Mutations in a minibinder designed against a bacterial ABC transporter ATP-binding protein

The target was a bacterial ABC transporter ATP-binding protein, or possibly one domain of it. Its site spanned helices, strands and loops, mixing hydrophobic side chains with polar groups.

Target sequence: MTETSSKQSQGQSQSQSRSGKQVPLLKVENLSVEFGPKDRPIRVVNGVSFEIAAGGAVGIVGESGSGKSITSLATMGLIPMPPGRIAEGRVELEGVNLLELPRSKMPEIRGRDIAMIFQEPMSSLNPVMTIGDQIGEAIKLHQKSSREERRARIIELLKLVGMPDPEKRIEAYPHQFSGGMRQRVMIAMAVACNPKLLIADEPTTALDVTIQAQVLELMKKVRRELNTAVLLISHDLGVVADIAERVIVMYAGRVVEDGDVRTIFRNPGHPYTRGLLQSVPKLKDDRKRLYQIPGSVPLAGTVKQGCPFYARCGDRIDKCAQMMPPMFTLATRQKTACWVSAGATS

Starting binder, 88 residues: MEKREDYKELFKYFARFFKRLIKFDKVNGEKYKKFEKKLEEKAKKVNNEEEFKKIFEELLELADEEGLPDYLKEMLKIFFALFLAENR

This is the structural model for those sequences.
């Protein structure tokens, strides 16, 4: 009994020491996701690497088809297998590779350690349950608590997300709320167990600009008050810049740019990133036609050689069609997968 | 003829995958049920490759109109890419 207690204490201390000293909260390393038969796969995520510090905020940006959402599904263990598979890489949460865990263990991670916010508030809430019951179920799945403790926690969560009259609202159904209030309830449910990481996939896309701003401010509040790290997935670089410290730009299954958000905004290194910035609406009363990058993201598996952005790139040179650029560190310290930005002339 | 049976099986495969994703998010069911129903209706009608391509493009348009999350739209595109790869 004494030896067993000492081993348990030592194990926890060793784990906390590792976590506290230099291990990122999330480390995604050389992640590749494939679909189809092994002899003829379609690779949709291709050697993706990034890290998220505890309490940090990282944005992944890219057009539809860039692989950004597939990357988040892989992190959560939600890739259908078959026909999908993790072809290579690691996804470490506090040093533990989630890809090596038994599938039976992933439901324990989802909701407890990593939570996900969906794009549409109406589609996230069960209309035949009160919001209190739904939040309560999330707590019960992962924590031992009395009924009284759960009710107090639910009220605390409703206060956190700015719900008026939370003791009365706990008994309300989703249809009794505005769209913005439903989004707040969804966030409360996602963070009910104080997750270490909140993955938000296009959380503001369907919202008007006023509600969008309120949701983003709420996410910042959650991050501050719960010390929850945030991974924000968006096609809108402006939305990412509002909350994230670091931006990962994805195109056609690959990371094409990675850097501090202020650096990326002031000095985008990749032509694709420059195009995305030109697509961000100007502030205040700019009614002019918004820029859109010509062309579209290629269908997965169709770019066989060279830079995947070649066909759409106004800065392209012959080398771009021949060789996939590696990630170069620019003088501004961001990393970019572009021959021209690294100084190539032909 | 062989390809006709393959098309129906591919749609059934995707429908099962779609239902699994709905179970992950137990509160999203109503919106995705409409899309799921349309998928099943169109799968019953597919008889050849040209119809499959047309129906799949209609499903992508429907997904945009219904506001399905980007991850579901990406999965639809991957499914289409698998079909194109298998028929070349």
């Amino acid at each position: 009994m004494t030896e067993t207690s000492s081993k348990q204490s030592q194990g926890q201390s060793q784990s906390q020491s590792r976590s506290g000293k230099q291990v990122p909260l999330l480390k995604v390393e050389n992640l590749s996701v494939e679909f189809g038969p092994k002899d003829r796969p379609i690779r949709v995520v291709n050697g993706v690497s990034f890290e998220i510090a505890a309490g940090g905020a990282v944005g992944i940006v890219g057009e539809s088809g860039s692989g950004k959402s597939i990357t988040s599904l892989a992190t959560m263990g939600l890739i259908p297998m078959p026909p999908g598979r993790i072809a290579e890489g690691r996804v470490e949460l506090e040093g533990v590779n989630l890809l090596e865990l038994p599938r039976s263990k992933m439901p324990e991670i989802r909701g407890r350690d990593i939570a996900m916010i969906f794009q549409e508030p109406m589609s996230s809430l069960n209309p035949v349950m009160t919001i209190g019951d739904q939040i309560g179920e999330a707590i019960k799945l992962h924590q031992k608590s009395s009924r009284e403790e759960r009710r107090a926690r639910i009220i605390e969560l409703l206060k956190l997300v700015g719900m008026p009259d939370p003791e009365k609202r706990i008994e309300a159904y989703p249809h009794q709320f505005s769209g913005g209030m439903r989004q707040r309830v969804m966030i409360a449910m996602a963070v009910a167990c104080n997750p270490k990481l909140l993955i938000a996939d296009e959380p503001t896309t369907a919202l008007d600009v006023t509600i969008q701003a309120q949701v983003l401010e709420l996410m910042k509040k959650v991050r501050r008050e719960l010390n929850t790290a945030v991974l924000l997935i968006s096609h809108d670089l402006g939305v990412v810049a509002d909350i994230a410290e670091r931006v990962i730009v994805m195109y056609a299954g690959r990371v094409v740019e990675d850097g501090d958000v202020r650096t990326i905004f002031r000095n985008p290194g990749h032509p694709y990133t420059r195009g995305l910035l030109q697509s961000v609406p100007k502030l205040k009363d700019d009614r002019k036609r918004l820029y859109q990058i010509p062309g579209s993201v290629p269908l997965a598996g169709t770019v066989k050689q060279g830079c995947p952005f070649y066909a759409r790139c106004g800065d392209r040179i012959d080398k771009c069609a021949q060789m996939m650029p590696p990630m170069f560190t620019l003088a501004t310290r961001q990393k970019t997968a572009c021959w021209v930005s690294a100084g190539a002339t032909s | 003829m062989e390809k006709r049976e393959d098309y129906k099986e591919l749609f059934k495969y995707f429908a099962r995958f779609f239902k699994r994703l709905i179970k992950f998010d137990k509160v999203n069911g109503e919106k995705y049920k409409k899309f799921e129903k349309k998928l099943e209706e169109k799968a019953k009608k597919v008889n050849n490759e040209e119809e499959f391509k047309k129906i799949f493009e209609e499903l992508l348009e429907l997904a945009d109109e219904e506001g399905l999350p980007d991850y579901l739209k990406e999965m639809l595109k991957i499914f289409f890419a698998l079909f194109l790869a298998e028929n070349r």

All structures and effects on binding were computed predictions, plausible estimates rather than measurements. Each mutant was made from, and compared with, the best design so far. Residues belong to the binder unless assigned to the target.

According to the prediction, arginine in place of Tyr13, threonine in place of Asn28, leucine in place of Pro69 and glycine in place of Ala81 made the binder far worse at holding the target. Asn28 had hydrogen-bonded to target Ser123, and Tyr13 had rested on target Pro83. No reliable pose emerged, leaving the cause unresolved.

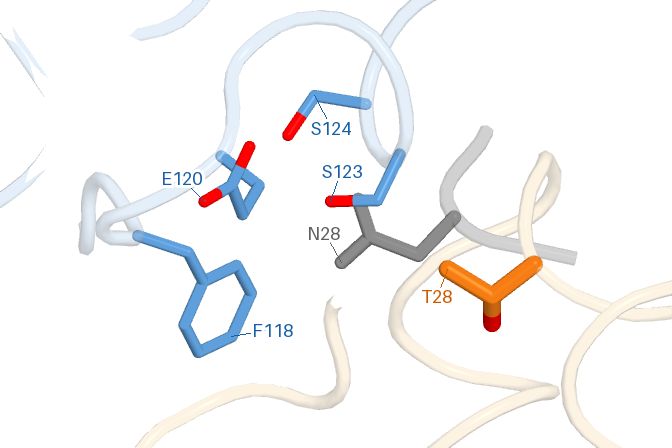
Threonine (orange) in place of Asn28 (gray) near target Ser123 and Ser124 (blue), with the colours used for new, old and target residues in all close-ups. In every panel, a dashed line is a polar contact in that particular model; only those that persist from model to model count as bonds in the text.

With serine in place of Tyr13, leucine in place of Phe17, isoleucine in place of Leu21 and threonine in place of Asp70, the predicted interaction was roughly preserved. Positions 13 and 17 let go of target Pro83 and Pro80, while Thr70 hydrogen-bonded to target Gln119 and removed a negative charge beside target Glu202. Losses and gains may have cancelled, and the starting design was retained.

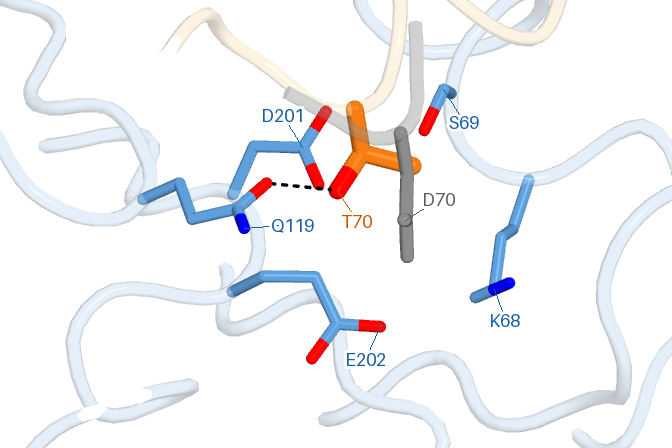
Threonine in place of Asp70, near target Gln119 and Glu202.

Leucine in place of both Asn28 and Asp70, with isoleucine in place of Leu82, was computed to be unfavorable. Leucine cannot reproduce the side-chain hydrogen bond from Asn28 to target Ser123, but without a dependable pose this explanation remained tentative.

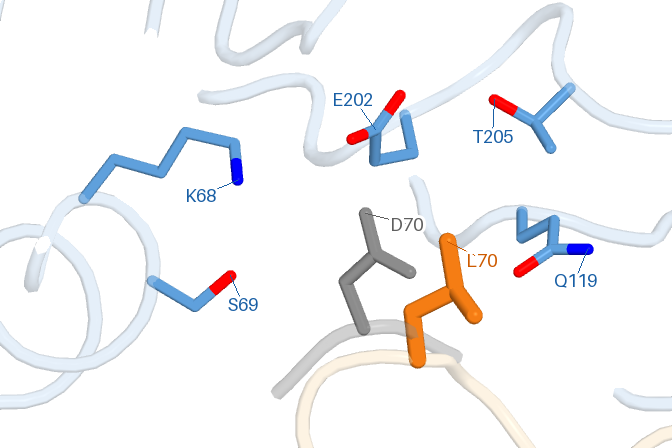
Leucine in place of Asp70, near target Lys68, Gln119 and Glu202.

For the mutant with proline in place of Val27, predicted binding was about unchanged. The loop valine had lain against target Ser123, Ser124 and Leu125, whereas proline made no lasting contact, suggesting that this packing mattered little. Proline was not adopted.

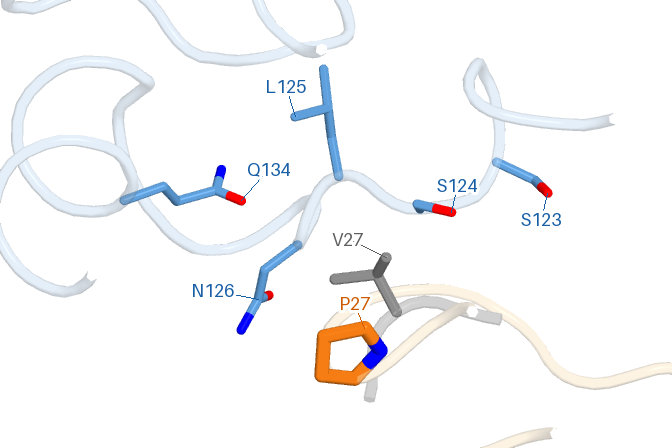
Proline in place of Val27, near target Ser123, Ser124 and Leu125.

Tryptophan in place of Phe17 brought a predicted affinity gain and was carried forward. This first-helix position still packed against target Pro80 and now hydrogen-bonded to the backbone of target Leu78, while Phe79 also reached target Pro80. Tryptophan probably suited the spot because it offers both an aromatic face and an NH donor, which phenylalanine lacks.

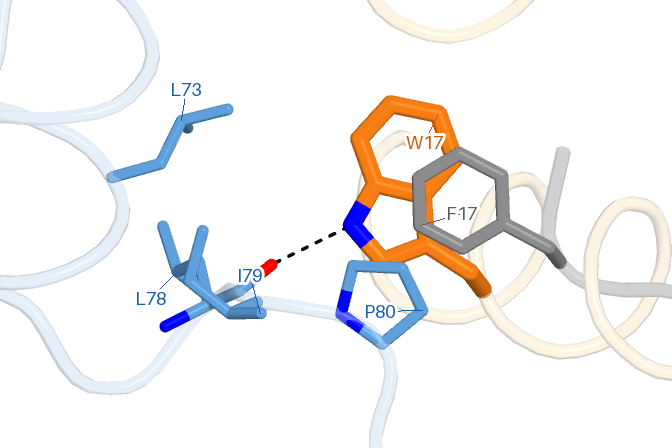
Tryptophan in place of Phe17, near target Leu78 and Pro80.

Modelling indicated that phenylalanine in place of Leu68 weakened the interface. Either residue at this loop position only grazed target Gln119, so the contacts did not explain the loss.

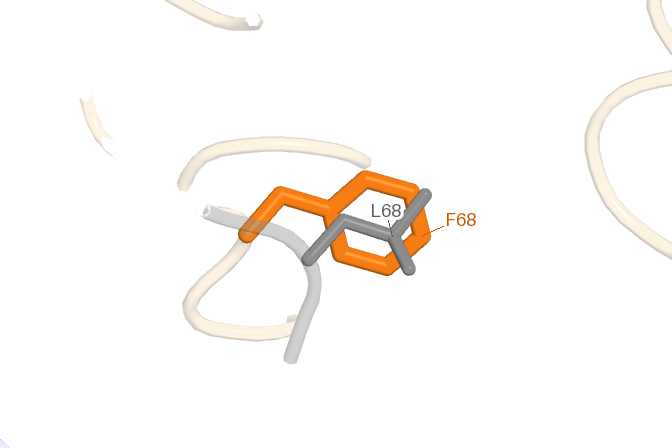
Phenylalanine in place of Leu68, with no target residue close enough to draw.

Tyrosine in place of Leu10, glutamine in place of Val27, lysine in place of Pro69 and asparagine in place of Asp70 were predicted to give a far poorer hold on the target. Position 27 loosened against target Ser123, and backbone hydrogen bonds from Asn28 to target Ser123 and Ala85 to target Arg40 disappeared. New bonds from Glu74 and Lys77 to target Ser64 apparently did not compensate.

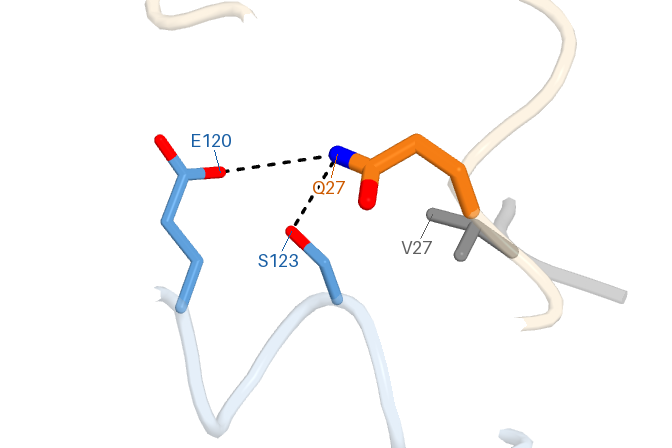
Glutamine in place of Val27, near target Glu120 and Ser123, with the old binder laid onto the new pose.

With aspartate in place of Tyr13, leucine in place of Arg20, arginine in place of Lys26 and methionine in place of Leu39, the modelled interaction was undermined. Asp13 still met target Pro82 and Pro83, though a carboxylate is a poor partner for nonpolar rings. Leu20 removed a like charge near target Arg103, but Ala85 lost its bond to target Arg40. No single mutation could be blamed.

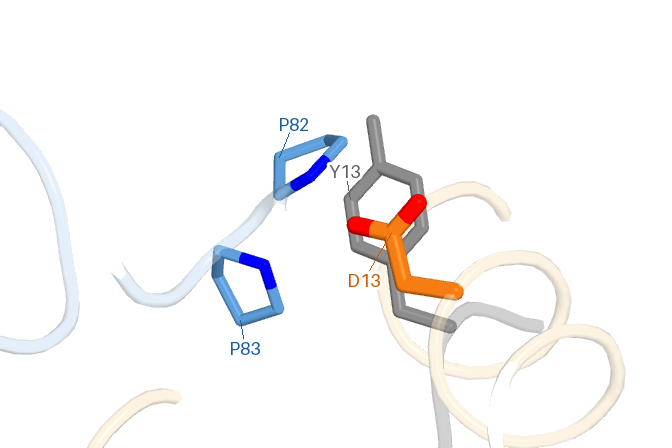
Aspartate in place of Tyr13, near target Pro82 and Pro83.

Leucine in place of Phe79, tyrosine in place of Ala81, glycine in place of Ala85 and aspartate in place of Glu86 were together unfavorable in the prediction. Tyr81 reached target Ile42, Leu299 and Thr302, and Asp86 kept the salt bridge to target Arg40. However, position 79 left target Pro80 and Pro83, and position 85 lost its bond to target Arg40. Glycine may also have destabilized the fourth helix.

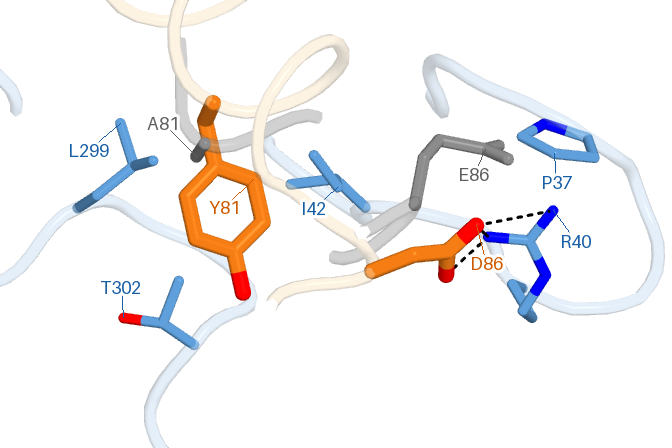
Tyrosine in place of Ala81 and aspartate in place of Glu86, near target Arg40, Ile42 and Leu299.

For the mutant with serine in place of Tyr13, glycine in place of Phe24, histidine in place of Glu74 and leucine in place of Ile78, predicted binding deteriorated sharply. The binder could not be placed reliably. Phe24 had covered target Met76, Leu78, Arg110 and Met116, which glycine cannot do, though disturbing Glu74's bond to the backbone of target Gly65 or Ile78's hydrophobic packing could also have mattered.

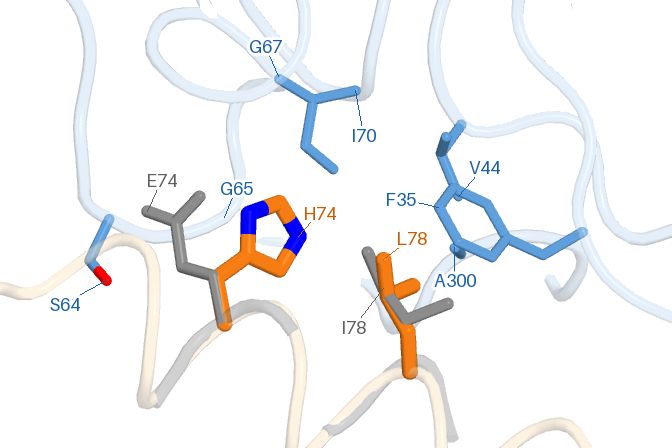
Histidine in place of Glu74 and leucine in place of Ile78, near target Phe35, Val44, Gly65 and Ile70.

Aspartate in place of Arg20, glutamine in place of Lys26, histidine in place of Tyr32 and glutamate in place of Phe79 produced a large predicted affinity loss, with no trustworthy pose. Phe79 had lain against target Pro80 and Pro83, so a charge on this nonpolar surface was one plausible cause.

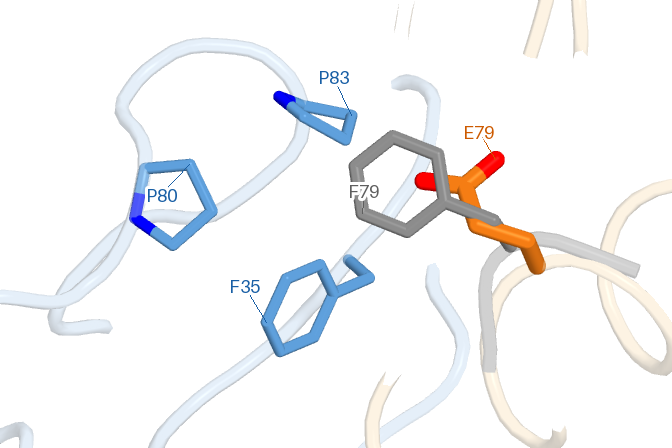
Glutamate in place of Phe79, near target Phe35, Pro80 and Pro83.

In the model, histidine in place of Arg20 left the interface about as strong as before, and it was not adopted. His20 brushed target Leu78 and Arg110 and removed the like charge near target Arg103. Any relief may have been offset as Phe24 left target Met116 and Asn28 lost its backbone bond to target Ser123.

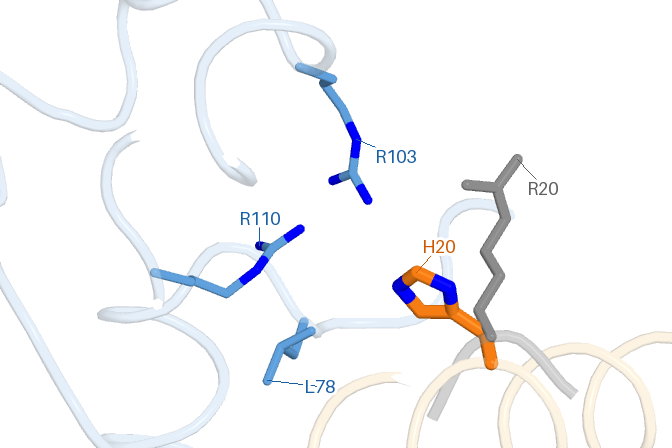
Histidine in place of Arg20, near target Leu78, Arg103 and Arg110.

According to the prediction, leucine in place of Met75 made the binder far worse at holding the target. Methionine had spanned target Phe35 and Pro80 from the fourth helix. Leucine met target Phe35 and Ile70 instead, and Phe79 also lost target Pro80. Since both side chains are hydrophobic, methionine's flexible, unbranched shape probably made the difference.

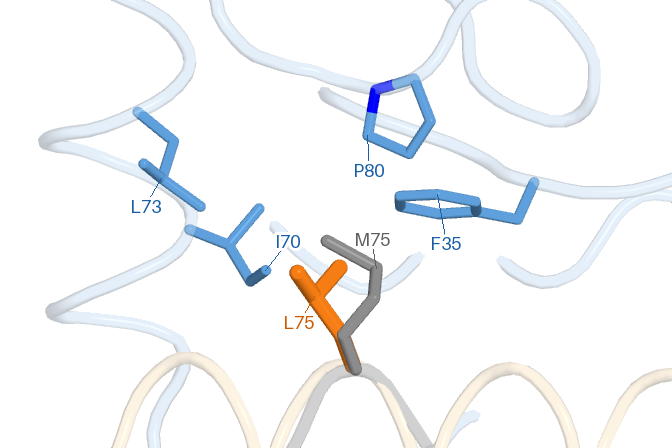
Leucine in place of Met75, near target Phe35, Ile70 and Pro80.

With arginine in place of both Lys26 and Glu30, and phenylalanine in place of Tyr71, the predicted interaction was strengthened. Arg26 formed a salt bridge with target Glu137, Arg30 reached target Asn126, and Phe71 lay against target Leu73 as well as Phe118. Losing the hydroxyl may have suited that hydrophobic patch, although the contributions were not separated. All three mutations were carried forward.

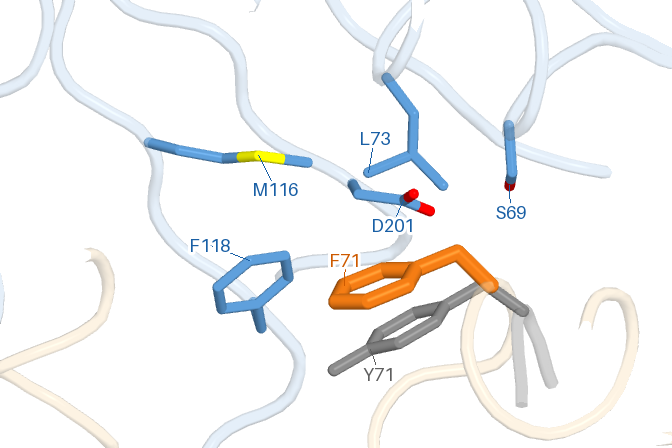
Phenylalanine in place of Tyr71, near target Leu73 and Phe118.

Histidine in place of Arg30, alanine in place of both Glu66 and Asp70, and arginine in place of Ile78 were computed to be highly unfavorable. No credible pose was found. Ile78 had nestled among target Phe35, Val44 and Ile70, where a long, charged side chain would probably fit badly.

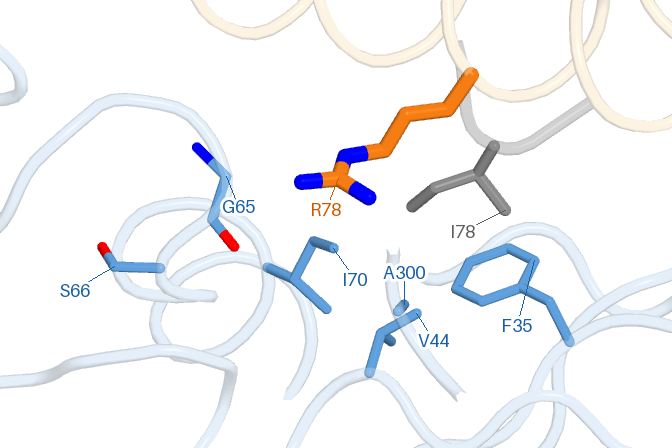
Arginine in place of Ile78, near target Phe35, Val44 and Ile70.

For the mutant with leucine in place of Tyr13, tyrosine in place of Met75 and methionine in place of Phe79, expected binding deteriorated greatly. Tyr75 touched target Ile70 and Leu73 besides Phe35 and Pro80, but positions 13 and 79 lost their grip on the target's proline-rich loop. Added bulk at 75, the loss of the two aromatic rings, or both may have been responsible.

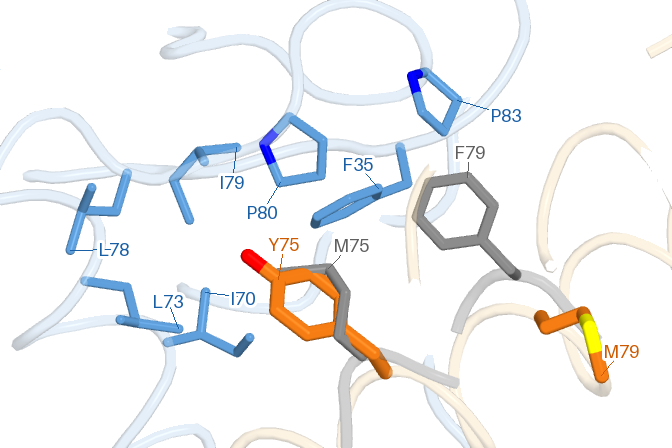
Tyrosine in place of Met75 and methionine in place of Phe79, near target Phe35, Pro80 and Pro83.

Methionine in place of Leu21, valine in place of both Leu82 and Ala85, and glutamine in place of Arg88 gave a predicted affinity gain and were all kept. Leu21 had made no stable contact, whereas Met21 reached target Leu78 and Phe118. Val82 sat against target Phe35 and Gly36, giving up target Ile42 and Pro83. Val85 covered target Pro37, Arg40 and Ile42 and made a backbone hydrogen bond to that arginine, which Gln88 only skimmed. The added packing plausibly outweighed the loss of Arg26's salt bridge, although no mutation was tested alone.

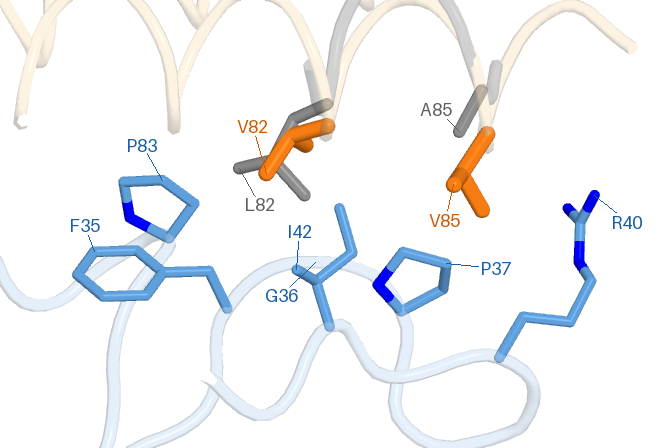
Valine in place of Leu82 and Ala85, near target Phe35, Pro37, Arg40 and Ile42.

This last mutant was the best design overall, predicted to bind far better than the start through a confidently modelled interface. It carried Trp17, Met21, Arg26, Arg30, Phe71, Val82, Val85 and Gln88.

Final sequence: MEKREDYKELFKYFARWFKRMIKFDRVNGRKYKKFEKKLEEKAKKVNNEEEFKKIFEELLELADEEGLPDFLKEMLKIFFAVFLVENQ

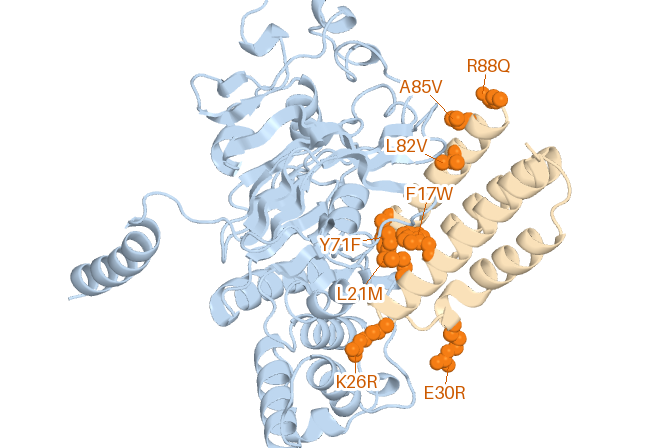
The final complex, with the target pale blue, the binder pale orange and side chains that differ from the start as orange spheres.

Overall, the predictions favored a hydrophobic face built from the binder's first and fourth helices. Tryptophan at 17, the only gain isolated to one mutation, combined packing with a hydrogen bond to the target backbone. Aromatic Tyr13 and Phe79 covered the target's prolines, while Met21, Phe24 and Phe71 gathered around target Phe118. Flexible Met75, Ile78 and the compact valines at 82 and 85 lined the surface around target Phe35 and Ile42. At the edges, Glu74 hydrogen-bonded to target Ser64 and Gly65, and Asp25, Lys31 and Tyr32 to the target segment from Pro121 to Ser123.

Positions 20 and 27 each tolerated a substitution, but the predictions disfavored leucine at 75 and phenylalanine at 68. Less certainly, because these came with other mutations, they also argued against charges at 78 or 79 and against removing the aromatic rings at 24 and 79.